Designing a minibinder against a putative glyoxalase

The target is a putative glyoxalase family protein from Bacilli.

Target sequence: MSKQANKVAFFELPADDMARASKFYGEVFGWSTPEQGGGNVWAFTTPADEQGNPTETGAINGDIRPRSKGFDRPLIMILVDDVEVQLKEVENAGGKVVHPAQDESQFGGPVWAVFSDTEGNHLGVYSFGV

Starting binder: MSEKEIEKKAKDLVKIIIKQGDEPSPGMFFNLRRFFEKLDLEELRLFRKYFKKFFKEEDVENPDVIRDAEGVIEILEELEKEKAQ

Computed backbone of the complex, before any changes:
Amino acid sequence: MSKQANKVAFFELPADDMARASKFYGEVFGWSTPEQGGGNVWAFTTPADEQGNPTETGAINGDIRPRSKGFDRPLIMILVDDVEVQLKEVENAGGKVVHPAQDESQFGGPVWAVFSDTEGNHLGVYSFGV
Amino acid sequence: MSEKEIEKKAKDLVKIIIKQGDEPSPGMFFNLRRFFEKLDLEELRLFRKYFKKFFKEEDVENPDVIRDAEGVIEILEELEKEKAQ
């Protein structure tokens, strides 16, 4: 319990109509939603560097992607040091693994997983760890 | 990269997309595009060839997985066009 808190660092929003969603967030909140690829868009709420990471403290960026059966609600993503270690802590505390760790590092991506908390909410964890 | 290395990576990517299913991978296509941008034209054509072959062999019916696979192919085709010019 003495470790530093893990931060919420990313989010994902489902959409049924990508152009409509991009227009909404651009008009209402001033977000920039450039193409991410594969039919997905970024959701830049703050200026970002070349990797899409915020360049200002106190804000996070995300993406918007097509709705699916497994992705029907906003998903917040918690940045952790080691996804496998964190998933064990989730289970020990009464949560459940929904999607096991998936390692995308050979393609320049993170290790990520989805868990269910004790209240039935789904959240993500991810690491660009060592 | 050798053709064998490309074949293995294409197979691995098919497995990743299938394992993902309908769950959201953060930034997947951004990261994939950056990975593919480092490949030359012949490597891209080989990757697309093996990716299509292995994906077809899996006989996937899940529309979310199919959409993601189409996204991979689309990125490869765009980069092949750019590098062929």

All structures and binding effects described here are computed predictions, not measurements.

1. What happens when the binder takes G27→N in its loop and F29→S in helix 2? Prediction: The modelled interface deteriorates. N27 reaches target F10, Q36 and W42, while S29 hydrogen-bonds to target G37 but gives up G38. Binder P24 and P26 also lose packing. Either edit could be responsible, and the starting binder remains the working design.

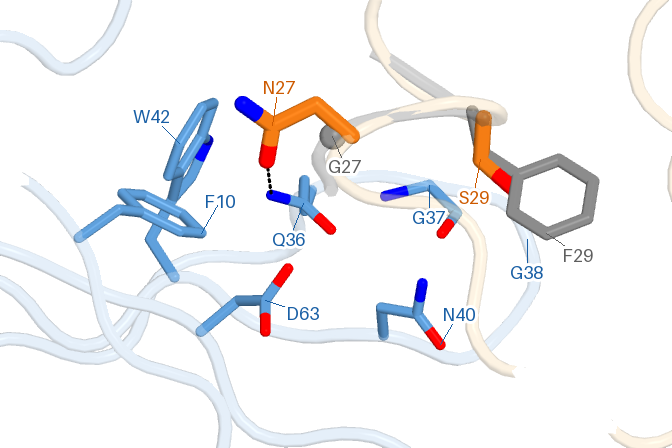
G27→N and F29→S near target F10, Q36, G37 and W42, with old side chains gray, new ones orange and target residues blue. The close-ups each come from a single predicted structure, whose polar contacts are dashed; the description keeps to bonds found in a majority of the models.

2. How does F29→H fare alone? Prediction: The edit is expected to be tolerated, with no clear gain, and is not kept. Histidine rests on target G37 and G38 as phenylalanine does, suggesting that either flat ring can cover these glycines in this design.

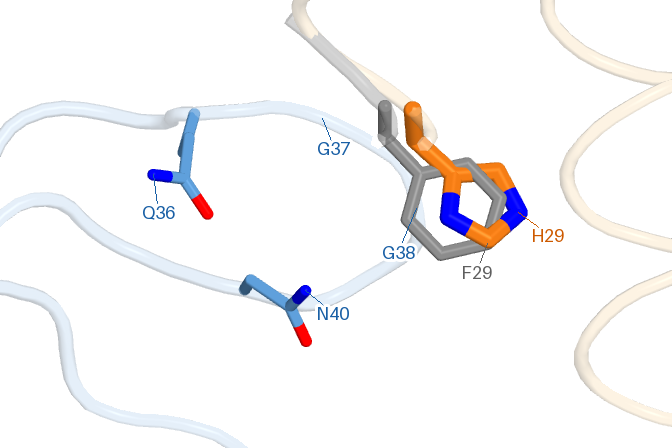
F29→H beside target Q36, G37, G38 and N40.

3. What about F30→N, one step along helix 2? Prediction: The modelled interface improves. Asparagine keeps the packing on target W42 and trades contacts with Q36 and Q51 for a hydrogen bond to the E50 backbone. Binder R34 gains a salt bridge to target E50, so a smaller, polar residue may let the helix settle against that loop. This mutant becomes the working design.

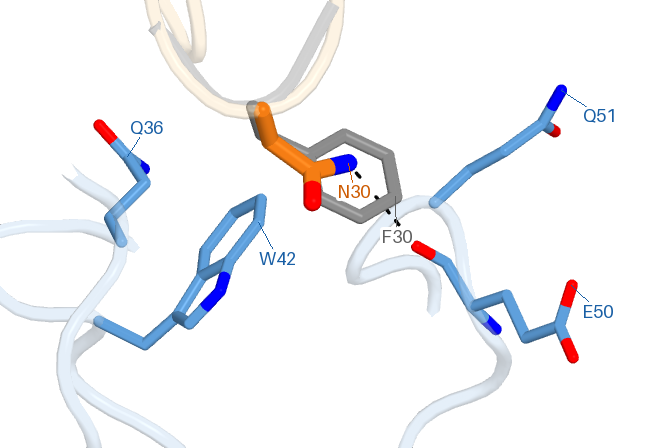
F30→N among target Q36, W42, E50 and Q51.

4. What follows from pairing F29→V with R34→Y in helix 2? Prediction: Modelled binding is much weaker. Valine leaves target G37, G38 and N40 and only grazes Q36. Tyrosine touches target E50 and Q51 but lacks the charge for a salt bridge. Both losses plausibly matter, and the pair is dropped.

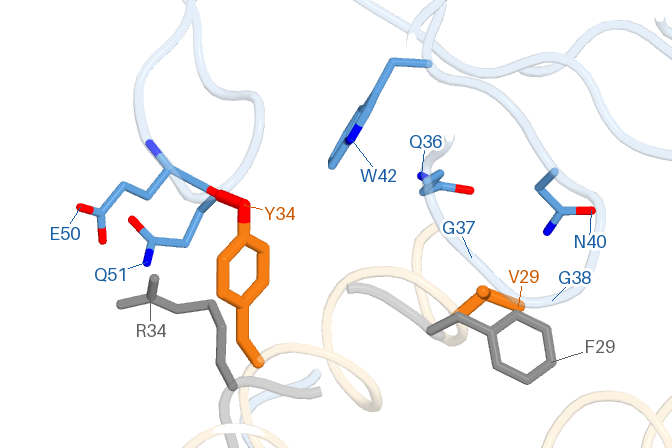
F29→V and R34→Y near target G37, G38, E50 and Q51.

5. And if helix 2 takes L32→N? Prediction: This is expected to impair binding. Leucine lies against target F107, which asparagine hardly reaches. A polar amide is probably a poor partner for that hydrophobic ring, and L32 stays.

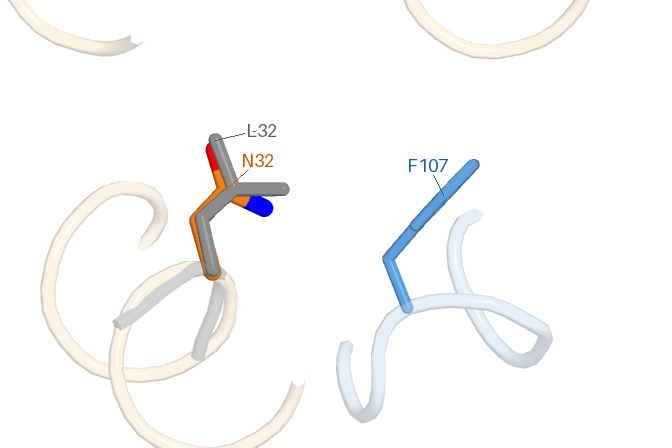
L32→N beside target F107.

6. What does Q20→L do in helix 1? Prediction: Computed binding is weaker, so Q20 remains. Both residues touch target W112, but the mutant loses hydrogen bonds to target Q102, A101 and W112, from binder positions 20, 19 and 25 respectively. Branched leucine may nudge its neighbours out of place.

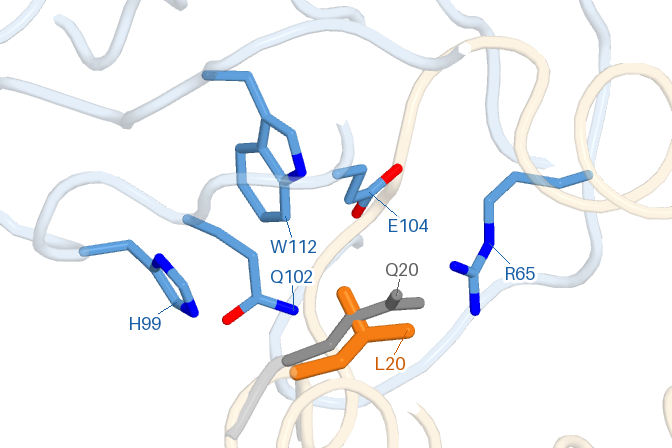
Q20→L near target H99, Q102 and W112.

7. How does the binder loop respond to P24→W? Prediction: The modelled interface deteriorates. Proline nestles among target E12, R65, F71 and L75; tryptophan keeps the first two and reaches N40, but abandons the hydrophobic pair. The compact, rigid proline seems the better fit and is retained.

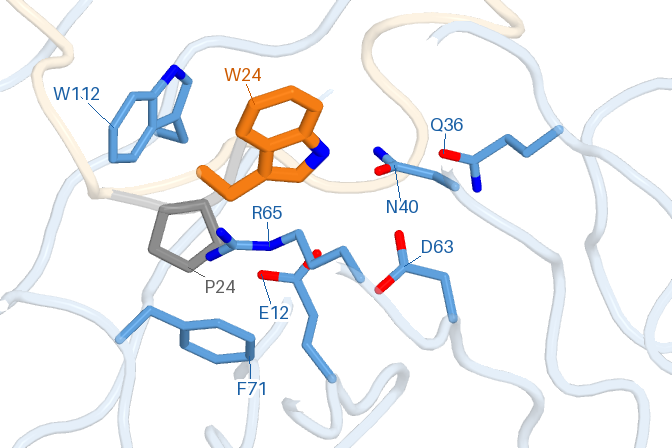
P24→W among target E12, N40, R65 and F71.

8. Does K19→R in helix 1 make a difference? Prediction: Modelled binding is about the same. Arginine keeps the hydrogen bond to target H99, made through the binder's backbone, and loses the one to target A101, which appears dispensable. The working design keeps lysine.

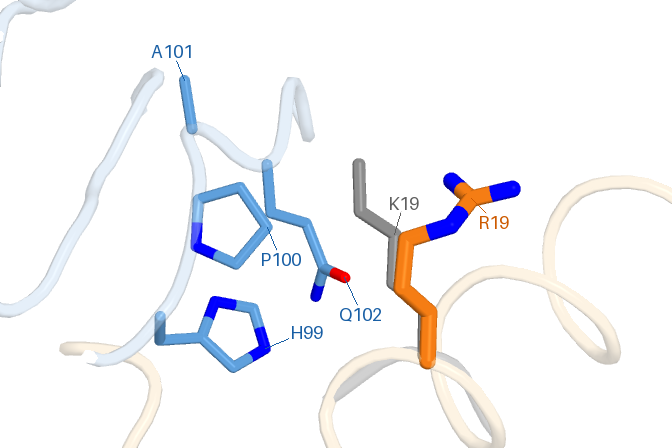
K19→R beside target H99, A101 and Q102.

9. What comes of S25→V in the loop? Prediction: The edit is computed to be advantageous. Serine hydrogen-bonds to target E104 and W112, whereas valine packs against both and adds P110. Nonpolar contact here seems worth more than hydrogen bonds that water could also supply. V25 joins the working design.

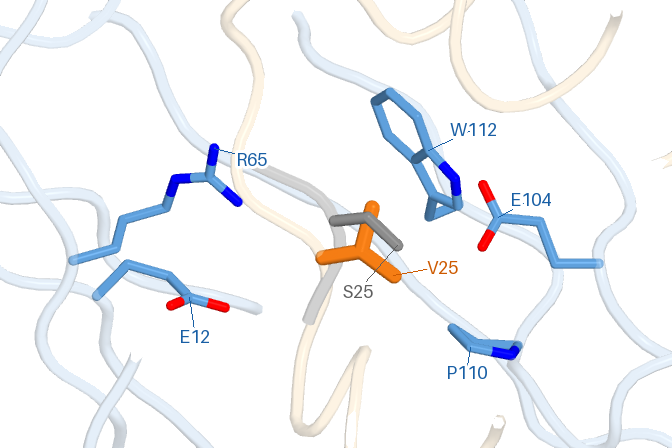
S25→V among target E104, P110 and W112.

10. What if D68→E lengthens an acid in helix 4? Prediction: The modelled interface deteriorates sharply, and D68 stays. Either acid forms a salt bridge with target R65, but the mutant loses the backbone hydrogen bonds from binder G27 and M28 to target D63 and Q36. The extra length may shift how the binder sits.

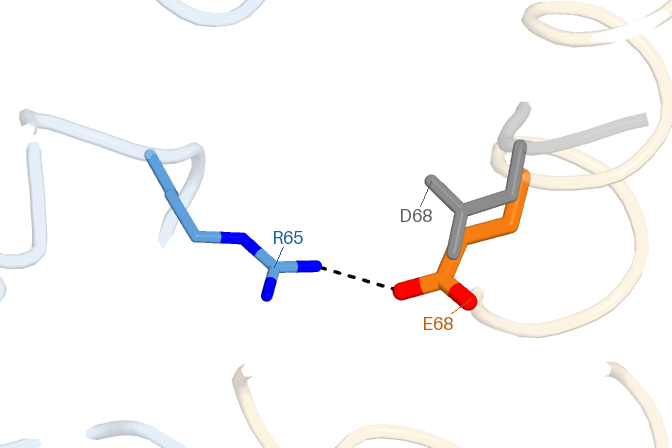
D68→E beside target R65.

11. How do Q20→A in helix 1 and D64→S in helix 4 fare together? Prediction: The pair is expected to improve binding. Alanine still touches target W112, and serine hydrogen-bonds to target R65, which aspartate only brushes. Neither edit is tested alone, so the credit cannot be divided. Both are carried forward.

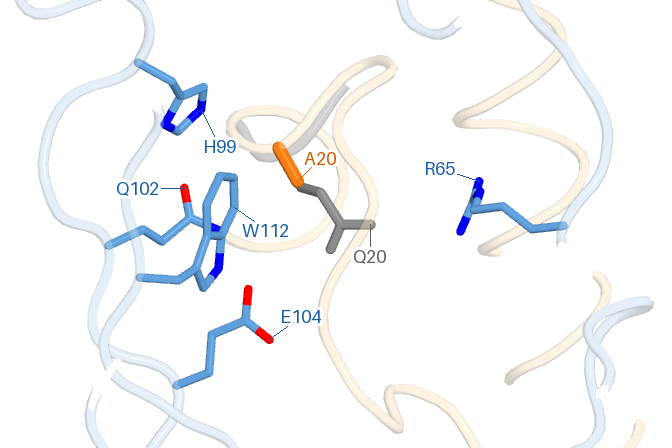
Q20→A near target H99, Q102 and W112.

12. What about L13→Q in helix 1 with R67→W in helix 4? Prediction: The pair is computed to be severely damaging and is discarded. In the working design, L13 lies against target F107 and R67 against target P66. The mutant cannot be placed reliably on the target, so its contacts offer no explanation.

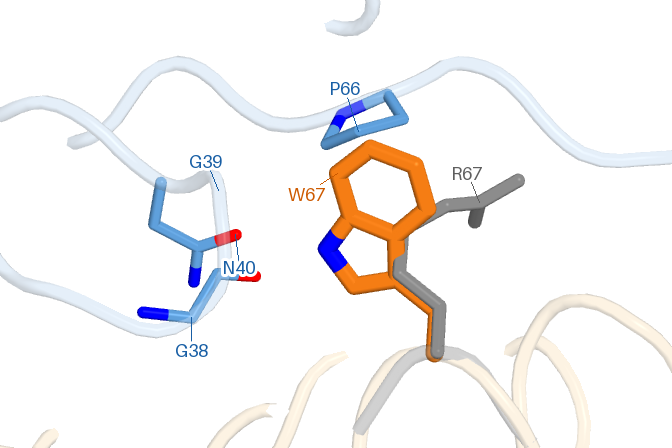
R67→W near target N40 and P66, with the mutant laid onto the earlier design's pose.

13. What does F29→H do in the present working design? Prediction: Modelled binding is much weaker, so F29 stays. Phenylalanine now engages target Q36, G37, G38 and N40, while histidine covers only the glycines. Binder V25 also loses target E104 and P110. An edit tolerated earlier can apparently become costly once more contacts depend on that position.

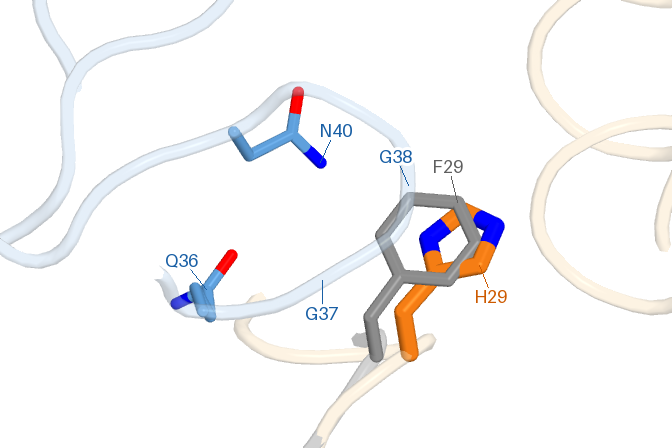
F29→H beside target Q36, G37, G38 and N40.

14. And V25→S, restoring the original loop residue? Prediction: The reversal is expected to impair binding. Serine recovers its hydrogen bonds to target E104 and W112 but loses the packing against E104 and P110. This agrees with mutant 9, and valine is kept.

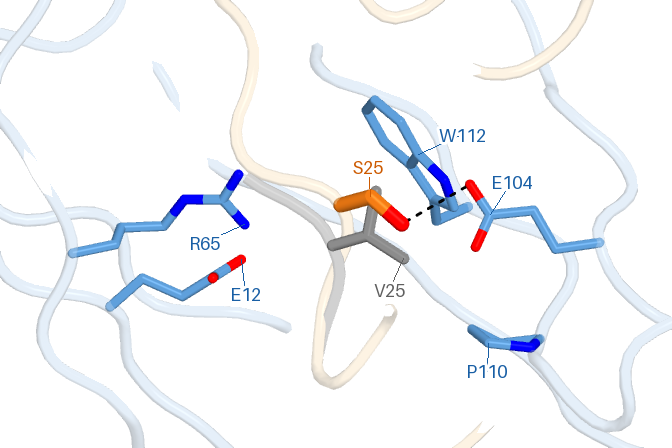
V25→S among target R65, E104, P110 and W112.

15. How does G27→N behave by itself? Prediction: The modelled interface deteriorates greatly. Asparagine gains target Q36, W42 and Q51 but loses glycine's backbone hydrogen bond to target D63, and binder V25 sheds packing. The new contacts may pull the loop out of position, and the edit is dropped.

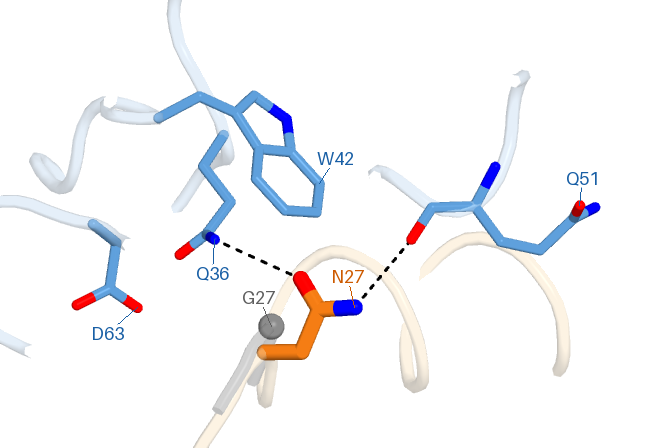
G27→N among target Q36, W42, Q51 and D63.

16. What if the loop takes G27→R while helix 2 takes N30→H? Prediction: The pair is expected to be tolerated, without clear benefit. Arginine preserves the backbone bond to target D63 and reaches F10, W42, Q51, N53 and F128. Histidine holds on to target W42 and E50 and adds Q36. The contacts do not explain why these additions bring no gain, and neither edit is kept.

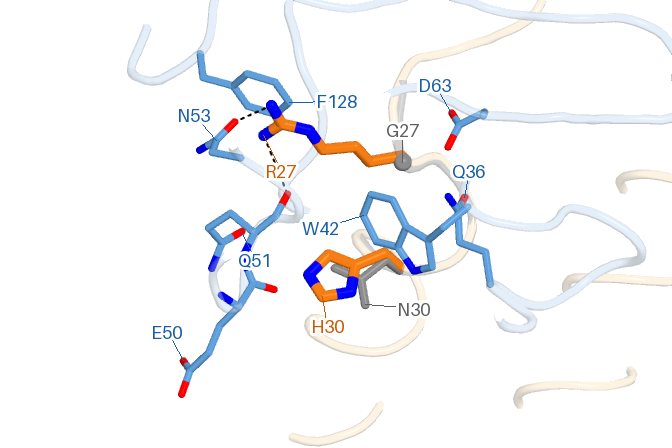
G27→R and N30→H near target W42, E50, D63 and F128.

17. What results from V25→M in the loop with N31→L in helix 2? Prediction: Computed binding is far weaker. Methionine retains only target W112 of valine's three partners, and leucine exchanges target G109 for F128. The bond from binder G27 to target D63 also disappears. Methionine may be too long, though either edit could be at fault, and both are set aside.

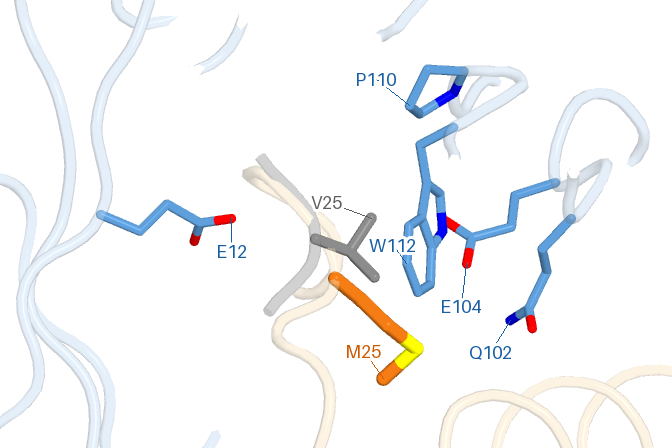
V25→M among target E104, P110 and W112.

18. How does the loop take D22→E? Prediction: The edit is computed to be strongly damaging. Glutamate keeps aspartate's partners, target S68 and G70, and adds K69, but binder E23 and P24 lose target V114 and R65 respectively. Accommodating the longer acid may displace these neighbours. D22 remains.

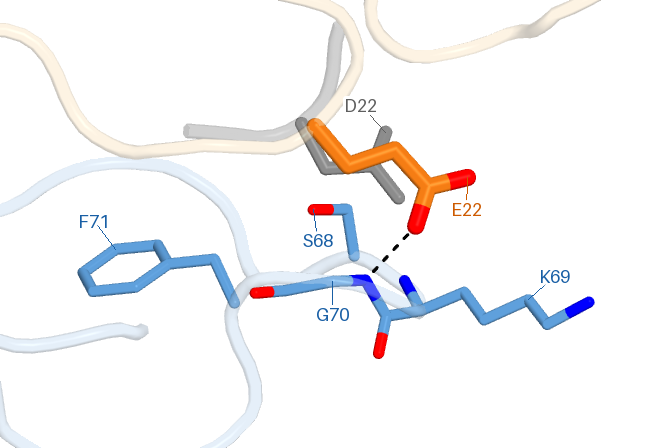
D22→E beside target S68, K69, G70 and F71.

19. What does L13→Y do in helix 1? Prediction: Modelled binding is essentially unchanged. Tyrosine meets target F107 as leucine does, although binder L32 loses that ring and binder D12 loses its hydrogen bond to target Q106. Either side chain seems to offer enough hydrophobic surface, and leucine stays.

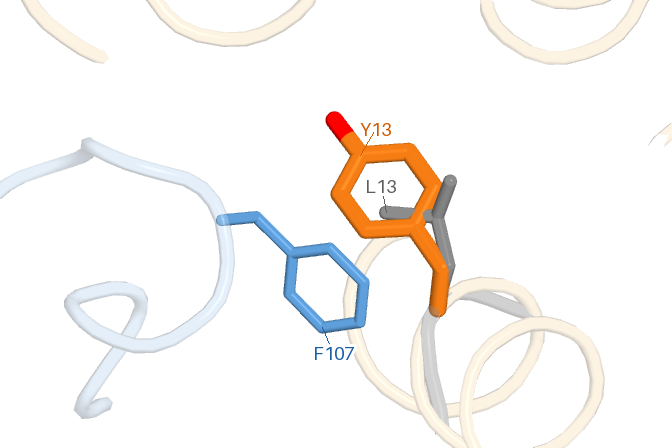
L13→Y beside target F107.

The best design overall is mutant 11, which carries Q20→A, S25→V, F30→N and D64→S. Its predicted binding is much stronger than the starting binder's, and its interface is modelled with confidence.

Final binder: MSEKEIEKKAKDLVKIIIKAGDEPVPGMFNNLRRFFEKLDLEELRLFRKYFKKFFKEEDVENPSVIRDAEGVIEILEELEKEKAQ

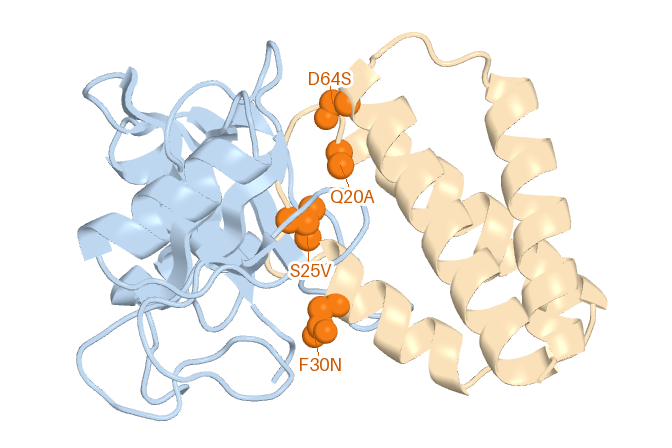
The final complex, with the target pale blue, the binder pale orange and side chains that differ from the start as orange spheres.

What, then, does this target want? The predictions favor a compact binder loop: D22 against target S68 and G70, P24 against target F71 and L75, and a small hydrophobic V25 against target P110 and W112. Glycine suits position 27, although arginine is tolerated alongside H30.

In the binder's helices, they favor hydrophobic residues at 13 and 32 around target F107, phenylalanine at 29 over target G37 and G38, and polar N30 with positive R34 near target E50. Binder A20 and S64 are favored as a pair, with S64 and the short acid D68 facing target R65.

They argue against longer acids at binder positions 22 and 68, asparagine at 27 or 32, leucine at 20 and tryptophan at 24. Across these mutants, preserving the loop's fit appears to matter more than adding contacts.